The target is the bacterial mRNA interferase HigB.

Target sequence: MNVIARRALKVFWERYPKARTPLGTWYEIVSKGDWSGPADLKKAFGNNVDFVGDNRAIFDIGGNKYRLVVHFSYTFKTALIKFVGTHKEYDGIDAETV

Starting nanobody, numbered sequentially rather than by an antibody scheme: EVQLVESGGGVVQPGRSLRLSCAASGFRLRFFAMHWVRQAPGKGLEWIGNIGSSGDTDYNPSLKSLVTISRDDSTNTLYLQMNSLRAEDTAIYYCARGRYSPGGDDLSLLTSWGKGTLVTVSS

All structures and binding effects here are computed predictions that only experiments could confirm.

## Trial 1: S54I

In the binder's CDR2 loop, S54 rests against target H87 and hydrogen-bonds to it. Is predicted binding lower or higher after S54I?

Prediction: Neither; essentially the same. Isoleucine gives up the hydrogen bond but touches target N64 as well as H87, so added packing may offset the loss. The starting sequence remains the working design.

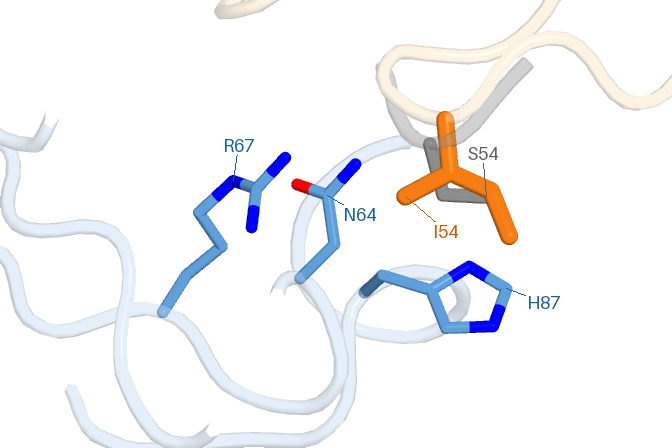
S54I near target N64, R67 and H87, with the old side chain gray, the new one orange and target residues blue. The close-ups each come from a single predicted structure, whose polar contacts are dashed; a bond that most other predictions lack is treated as absent in the text.

## Trial 2: R99L

Binder R99, in CDR3, lies along target G92, I93 and D94 and hydrogen-bonds to the G92 backbone. Would swapping in R99L be an upgrade for modelled binding?

Prediction: No, more of a wash. Leucine covers the same residues without the hydrogen bond, suggesting that packing matters more than charge in this pose. R99 stays.

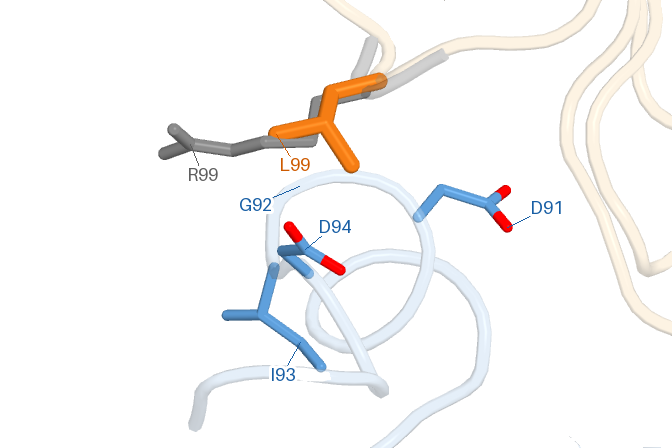
R99L beside target D91, G92, I93 and D94.

## Trial 3: G52W

Binder G52, in CDR2, only grazes target D91. How does G52W affect the computed thermodynamic favourability of binding?

Prediction: It goes up, and G52W enters the working design. Tryptophan settles against target D91, plausibly filling space that glycine leaves empty.

Nearby contacts shift too. Binder R30 gains a hydrogen bond to target N48 and packing against D60, and the binder's S54 backbone now bonds to target D91. In exchange, D91 loses its contact with binder A33 and its bond to the S53 side chain, while binder R28 stops packing against target D50.

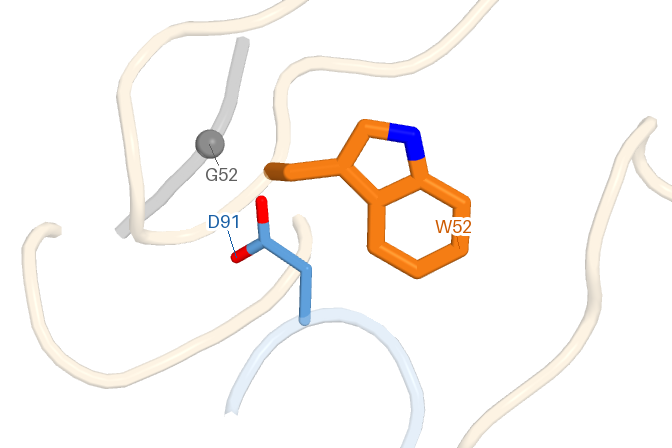
G52W next to target D91.

## Trial 4: S54R

Binder S54 now sits against target H87 and K88, and bonds to target D91 through both backbone and side chain. Is the S54R variant expected to hold the target more tightly?

Prediction: Seemingly not; its grip loosens greatly. No reliable bound structure emerges, so the cause is uncertain. A long, positive side chain may crowd this spot or be repelled by target K88 and R67. S54 is kept.

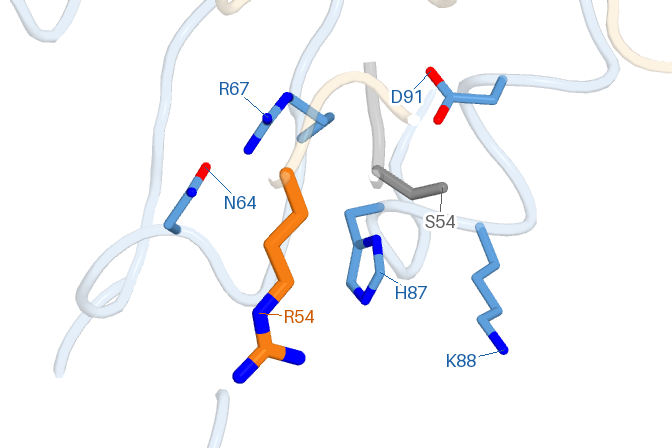
S54R among target N64, R67, H87, K88 and D91.

## Trial 5: Y100T

In CDR3, binder Y100 leans on target G92 and D94. Does the Y100T variant outperform the working design in predicted binding?

Prediction: No, it underperforms by a wide margin. The variant cannot be placed on the target with confidence. Threonine is probably too short to cover the surface that the ring spans, and Y100 remains.

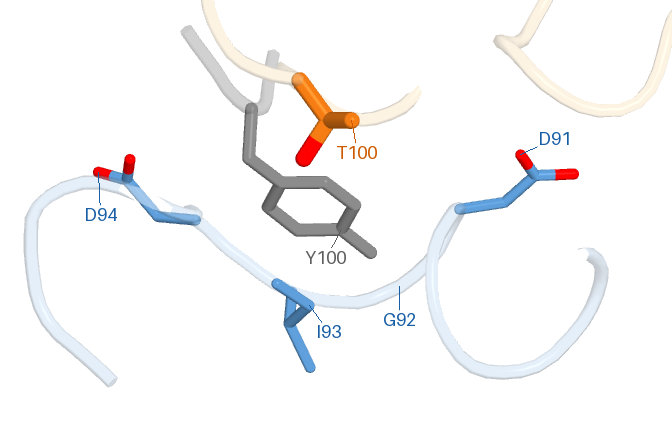
Y100T laid onto the earlier design's pose, with target D91, G92, I93 and D94.

## Trial 6: R30H

Binder R30, in CDR1, forms a salt bridge with target D60 and hydrogen-bonds to target N48 and the N47 backbone. Its own backbone bonds to target R67. Is modelled binding lower or higher after R30H?

Prediction: Much lower. Histidine keeps the backbone bond and hydrogen-bonds to target D60 and N64, but loses the salt bridge and the links to N47 and N48. A short, mostly neutral ring seems a poor substitute for arginine's reach and charge. R30 is retained.

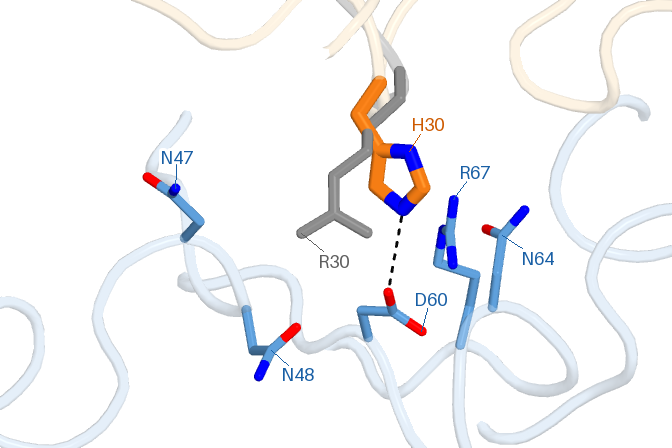
R30H with target N47, N48, D60, N64 and R67.

## Trial 7: P102E

Binder P102, in CDR3, makes no lasting contact with the target. Suppose P102E is swapped in: would that be an upgrade for predicted binding?

Prediction: No, a large downgrade. The bound arrangement becomes uncertain, and direct contacts do not explain why. Proline restricts the backbone, so it may hold CDR3 in a useful shape. The working design keeps it.

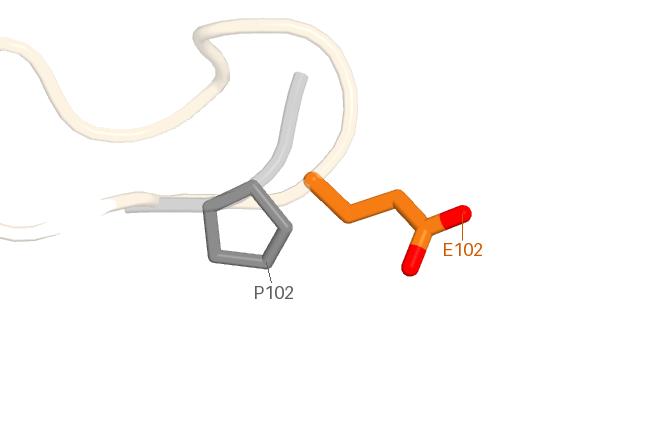
P102E laid onto the earlier design's pose, with no target residue close enough to draw.

## Trial 8: F32V

The ring of binder F32, in CDR1, nestles against target D50, V52 and I58. What does F32V do to the computed favourability of binding?

Prediction: It goes down sharply. There is no dependable pose to inspect, but valine, although hydrophobic, likely cannot reach across the nonpolar patch formed by target V52 and I58. F32 stays.

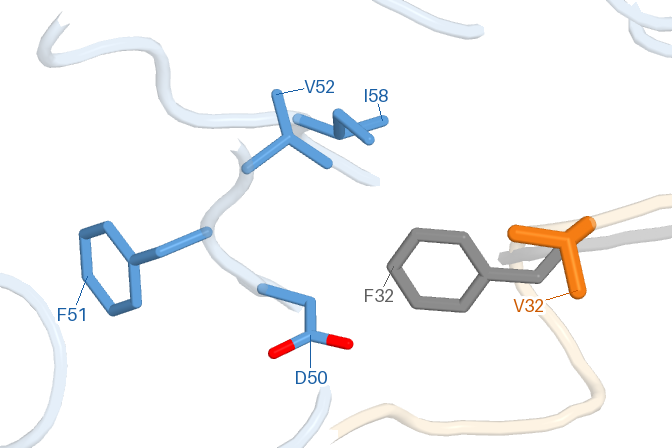
F32V facing target D50, F51, V52 and I58.

## Trial 9: R28Y

Binder R28, in CDR1, engages the target only through a hydrogen bond from its backbone to D50. Is the R28Y variant predicted to hold on more tightly?

Prediction: Seemingly not; its grip stays similar. Tyrosine preserves that bond, hydrogen-bonds to target K42 and lies against K42, N47 and D50, while binder Y100 picks up target I93. The new contacts may only repay the cost of displacing water from a polar surface. R28 is kept.

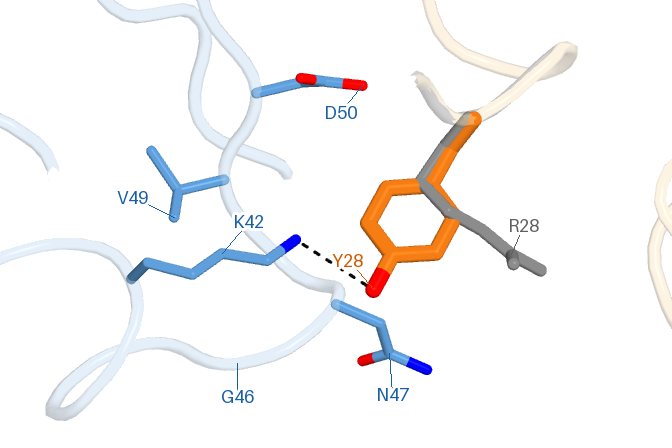
R28Y near target K42, G46, N47, V49 and D50.

## Trial 10: S53G

In CDR2, binder S53 touches target Y90, hydrogen-bonds to target R67 and bonds through its backbone to target D91. Does the S53G variant beat the working design in modelled binding?

Prediction: No, it falls far short. Only the backbone bond survives. Removing the side chain may leave a gap beside target Y90 and make the loop too flexible. The edit is dropped.

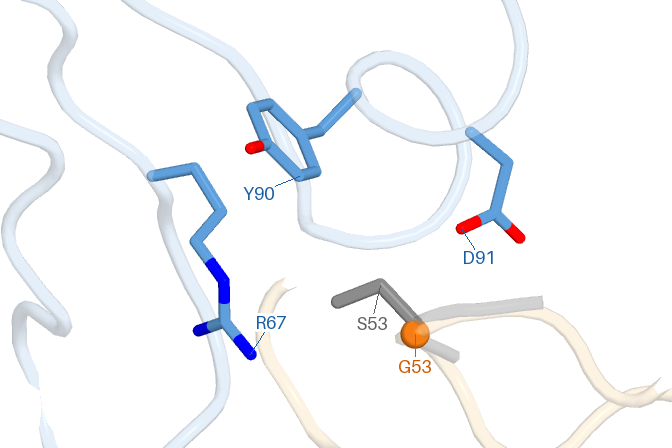
S53G beside target R67, Y90 and D91.

## Trial 11: S53I

Binder S53 therefore still contacts target R67, Y90 and D91. Is predicted binding lower or higher after S53I?

Prediction: Much lower. No convincing complex is obtained. The likely difficulty is that a bulky, branched side chain does not fit the space serine occupies, and S53 again remains.

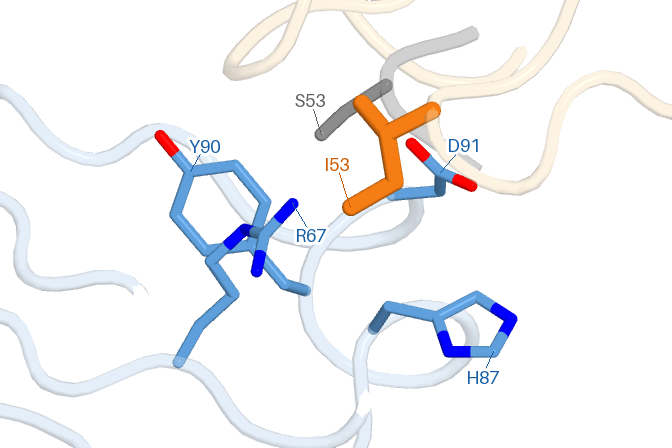
S53I among target R67, H87, Y90 and D91.

## Trial 12: D56E

Binder D56, in CDR2, makes a salt bridge with target K88 while lying near the like-charged target D91. Would D56E be an upgrade for computed binding?

Prediction: No, a downgrade. Glutamate carries the same charge but hardly contacts K88. Its extra length probably moves the carboxylate out of position for the salt bridge. D56 stays.

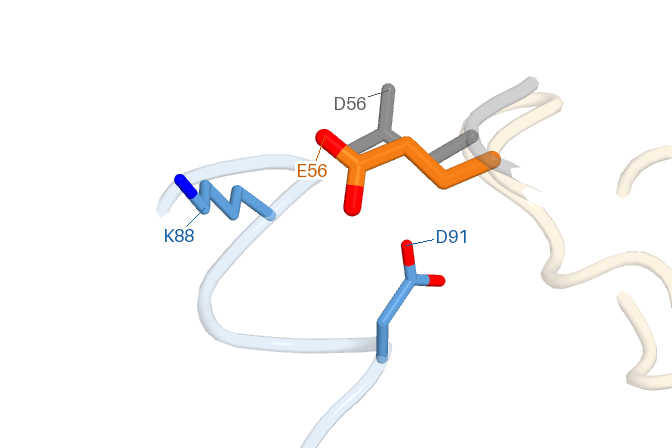
D56E near target K88 and D91.

## Trial 13: F31H

Binder F31, in CDR1, is surrounded by target N48, V49, D50, I58, D60 and R67, and its backbone bonds to target Y90. How does F31H affect the predicted favourability of binding?

Prediction: It goes up, and F31H joins G52W in the working design. Histidine keeps the backbone bond and the packing against target N48 and D60, and adds hydrogen bonds to D50 and D60. A polar ring plausibly suits these carboxylates better than a phenyl ring does.

Changes elsewhere may contribute. Binder R99 gains a salt bridge to target E96, and binder R28 and Y100 reach target N47 and I93, respectively. Binder R30 loses its bonds to target N47 and N48 and its packing against D60, though that salt bridge persists.

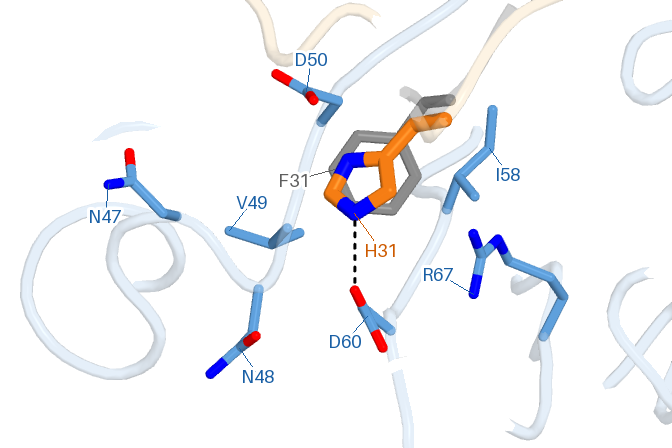
F31H amid target N47, N48, V49, D50, I58, D60 and R67.

## Trial 14: R28H

Binder R28 now touches target N47, with its backbone still bonded to target D50. Is the R28H variant expected to grip more tightly?

Prediction: Seemingly not; its hold is much the same. Histidine packs against and hydrogen-bonds to both residues, and binder R30 regains its bond to the target's N47 backbone. The backbone bond at binder position 28, shared by arginine, tyrosine and histidine, may matter more than the side chain. R28 remains.

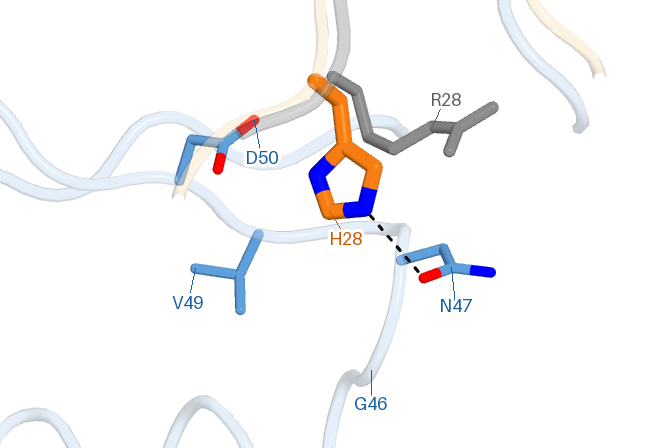
R28H beside target G46, N47, V49 and D50.

## Trial 15: W52R

Binder W52 rests on the negatively charged target D91. Does the W52R variant outperform the working design in predicted binding?

Prediction: No, it underperforms. Arginine still touches D91 but forms no salt bridge with it. The position seems to benefit from tryptophan's broad, rigid ring more than from an opposite charge, and W52 is kept.

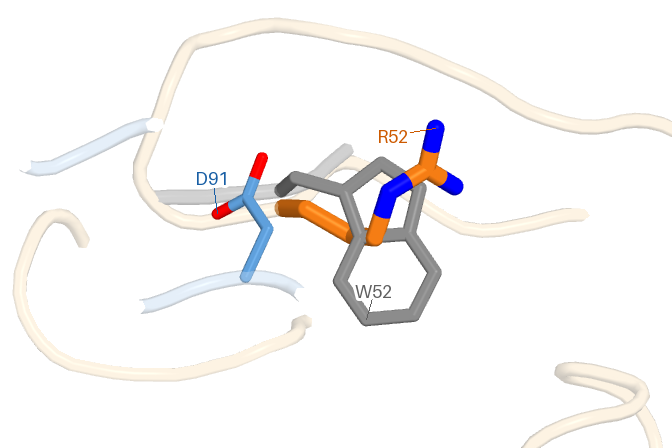
W52R next to target D91.

## Trial 16: D56G

Binder D56 still pairs with target K88, close to the negative charge of target D91. Is modelled binding lower or higher after D56G?

Prediction: Far lower. Glycine makes no consistent target contact, and binder S54 also loses touch with K88. The salt bridge appears to outweigh any repulsion from D91, although added loop flexibility could also hurt. D56 is retained.

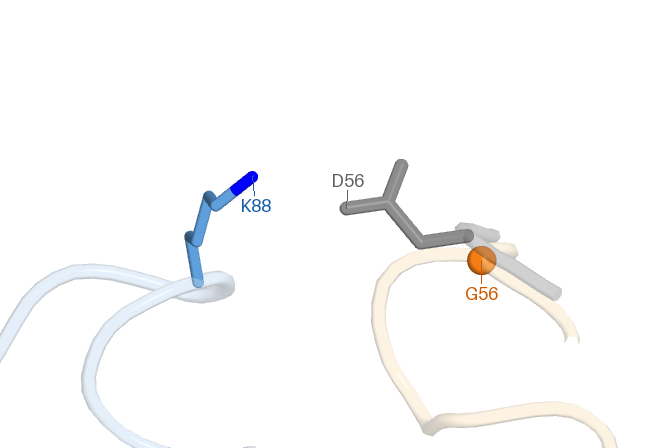
D56G near target K88.

## Trial 17: S53A

Binder S53 continues to bond to target R67 through its hydroxyl and to target D91 through its backbone, while touching target Y90. Would S53A be an upgrade for predicted binding?

Prediction: No, more of a wash. Alanine loses the R67 bond but keeps the Y90 and D91 contacts. The backbones of binder A53 and S54 gain bonds to target H87, as S54 loses contact with target K88. Taken with glycine and isoleucine, this suggests that a small side chain matters more than the hydroxyl. S53 stays.

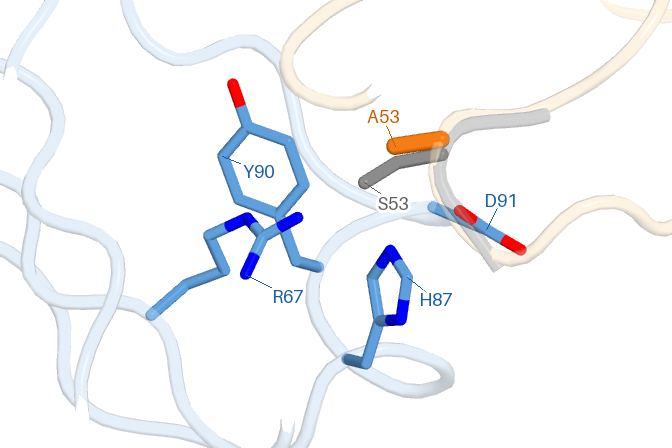
S53A among target R67, H87, Y90 and D91.

## The resulting design

The best design carries G52W and F31H. It is predicted to bind far better than the start, with moderate confidence in the modelled interface.

Final sequence: EVQLVESGGGVVQPGRSLRLSCAASGFRLRHFAMHWVRQAPGKGLEWIGNIWSSGDTDYNPSLKSLVTISRDDSTNTLYLQMNSLRAEDTAIYYCARGRYSPGGDDLSLLTSWGKGTLVTVSS

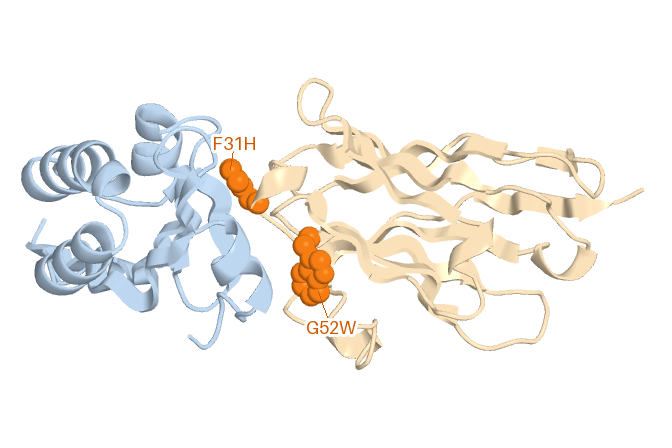
The whole final complex, with the target pale blue, the binder pale orange and the side chains changed by F31H and G52W as orange spheres.

## What HigB wants from a binder

In CDR1, the predictions favor a long positive side chain at binder position 30 for target D60, a hydrogen-bonding ring at 31 for target D50 and D60, and a large hydrophobic ring at 32 over target V52 and I58.

In CDR2, they favor a broad aromatic at binder position 52 against target D91, serine or alanine at 53 beside target Y90, and aspartate at 56 for target K88. In CDR3, they favor keeping binder Y100 along target residues 91 to 94, and P102 despite its lack of contact.

Binder positions 28 and 99 tolerate the replacements tried, as 54 does isoleucine, although R99L and S54I are modelled only in the starting design. The predictions argue against shrinking binder residues 30, 32 or 100, placing arginine at 52 or 54, putting glycine or a bulky branched residue at 53, and lengthening or removing the acidic side chain at 56.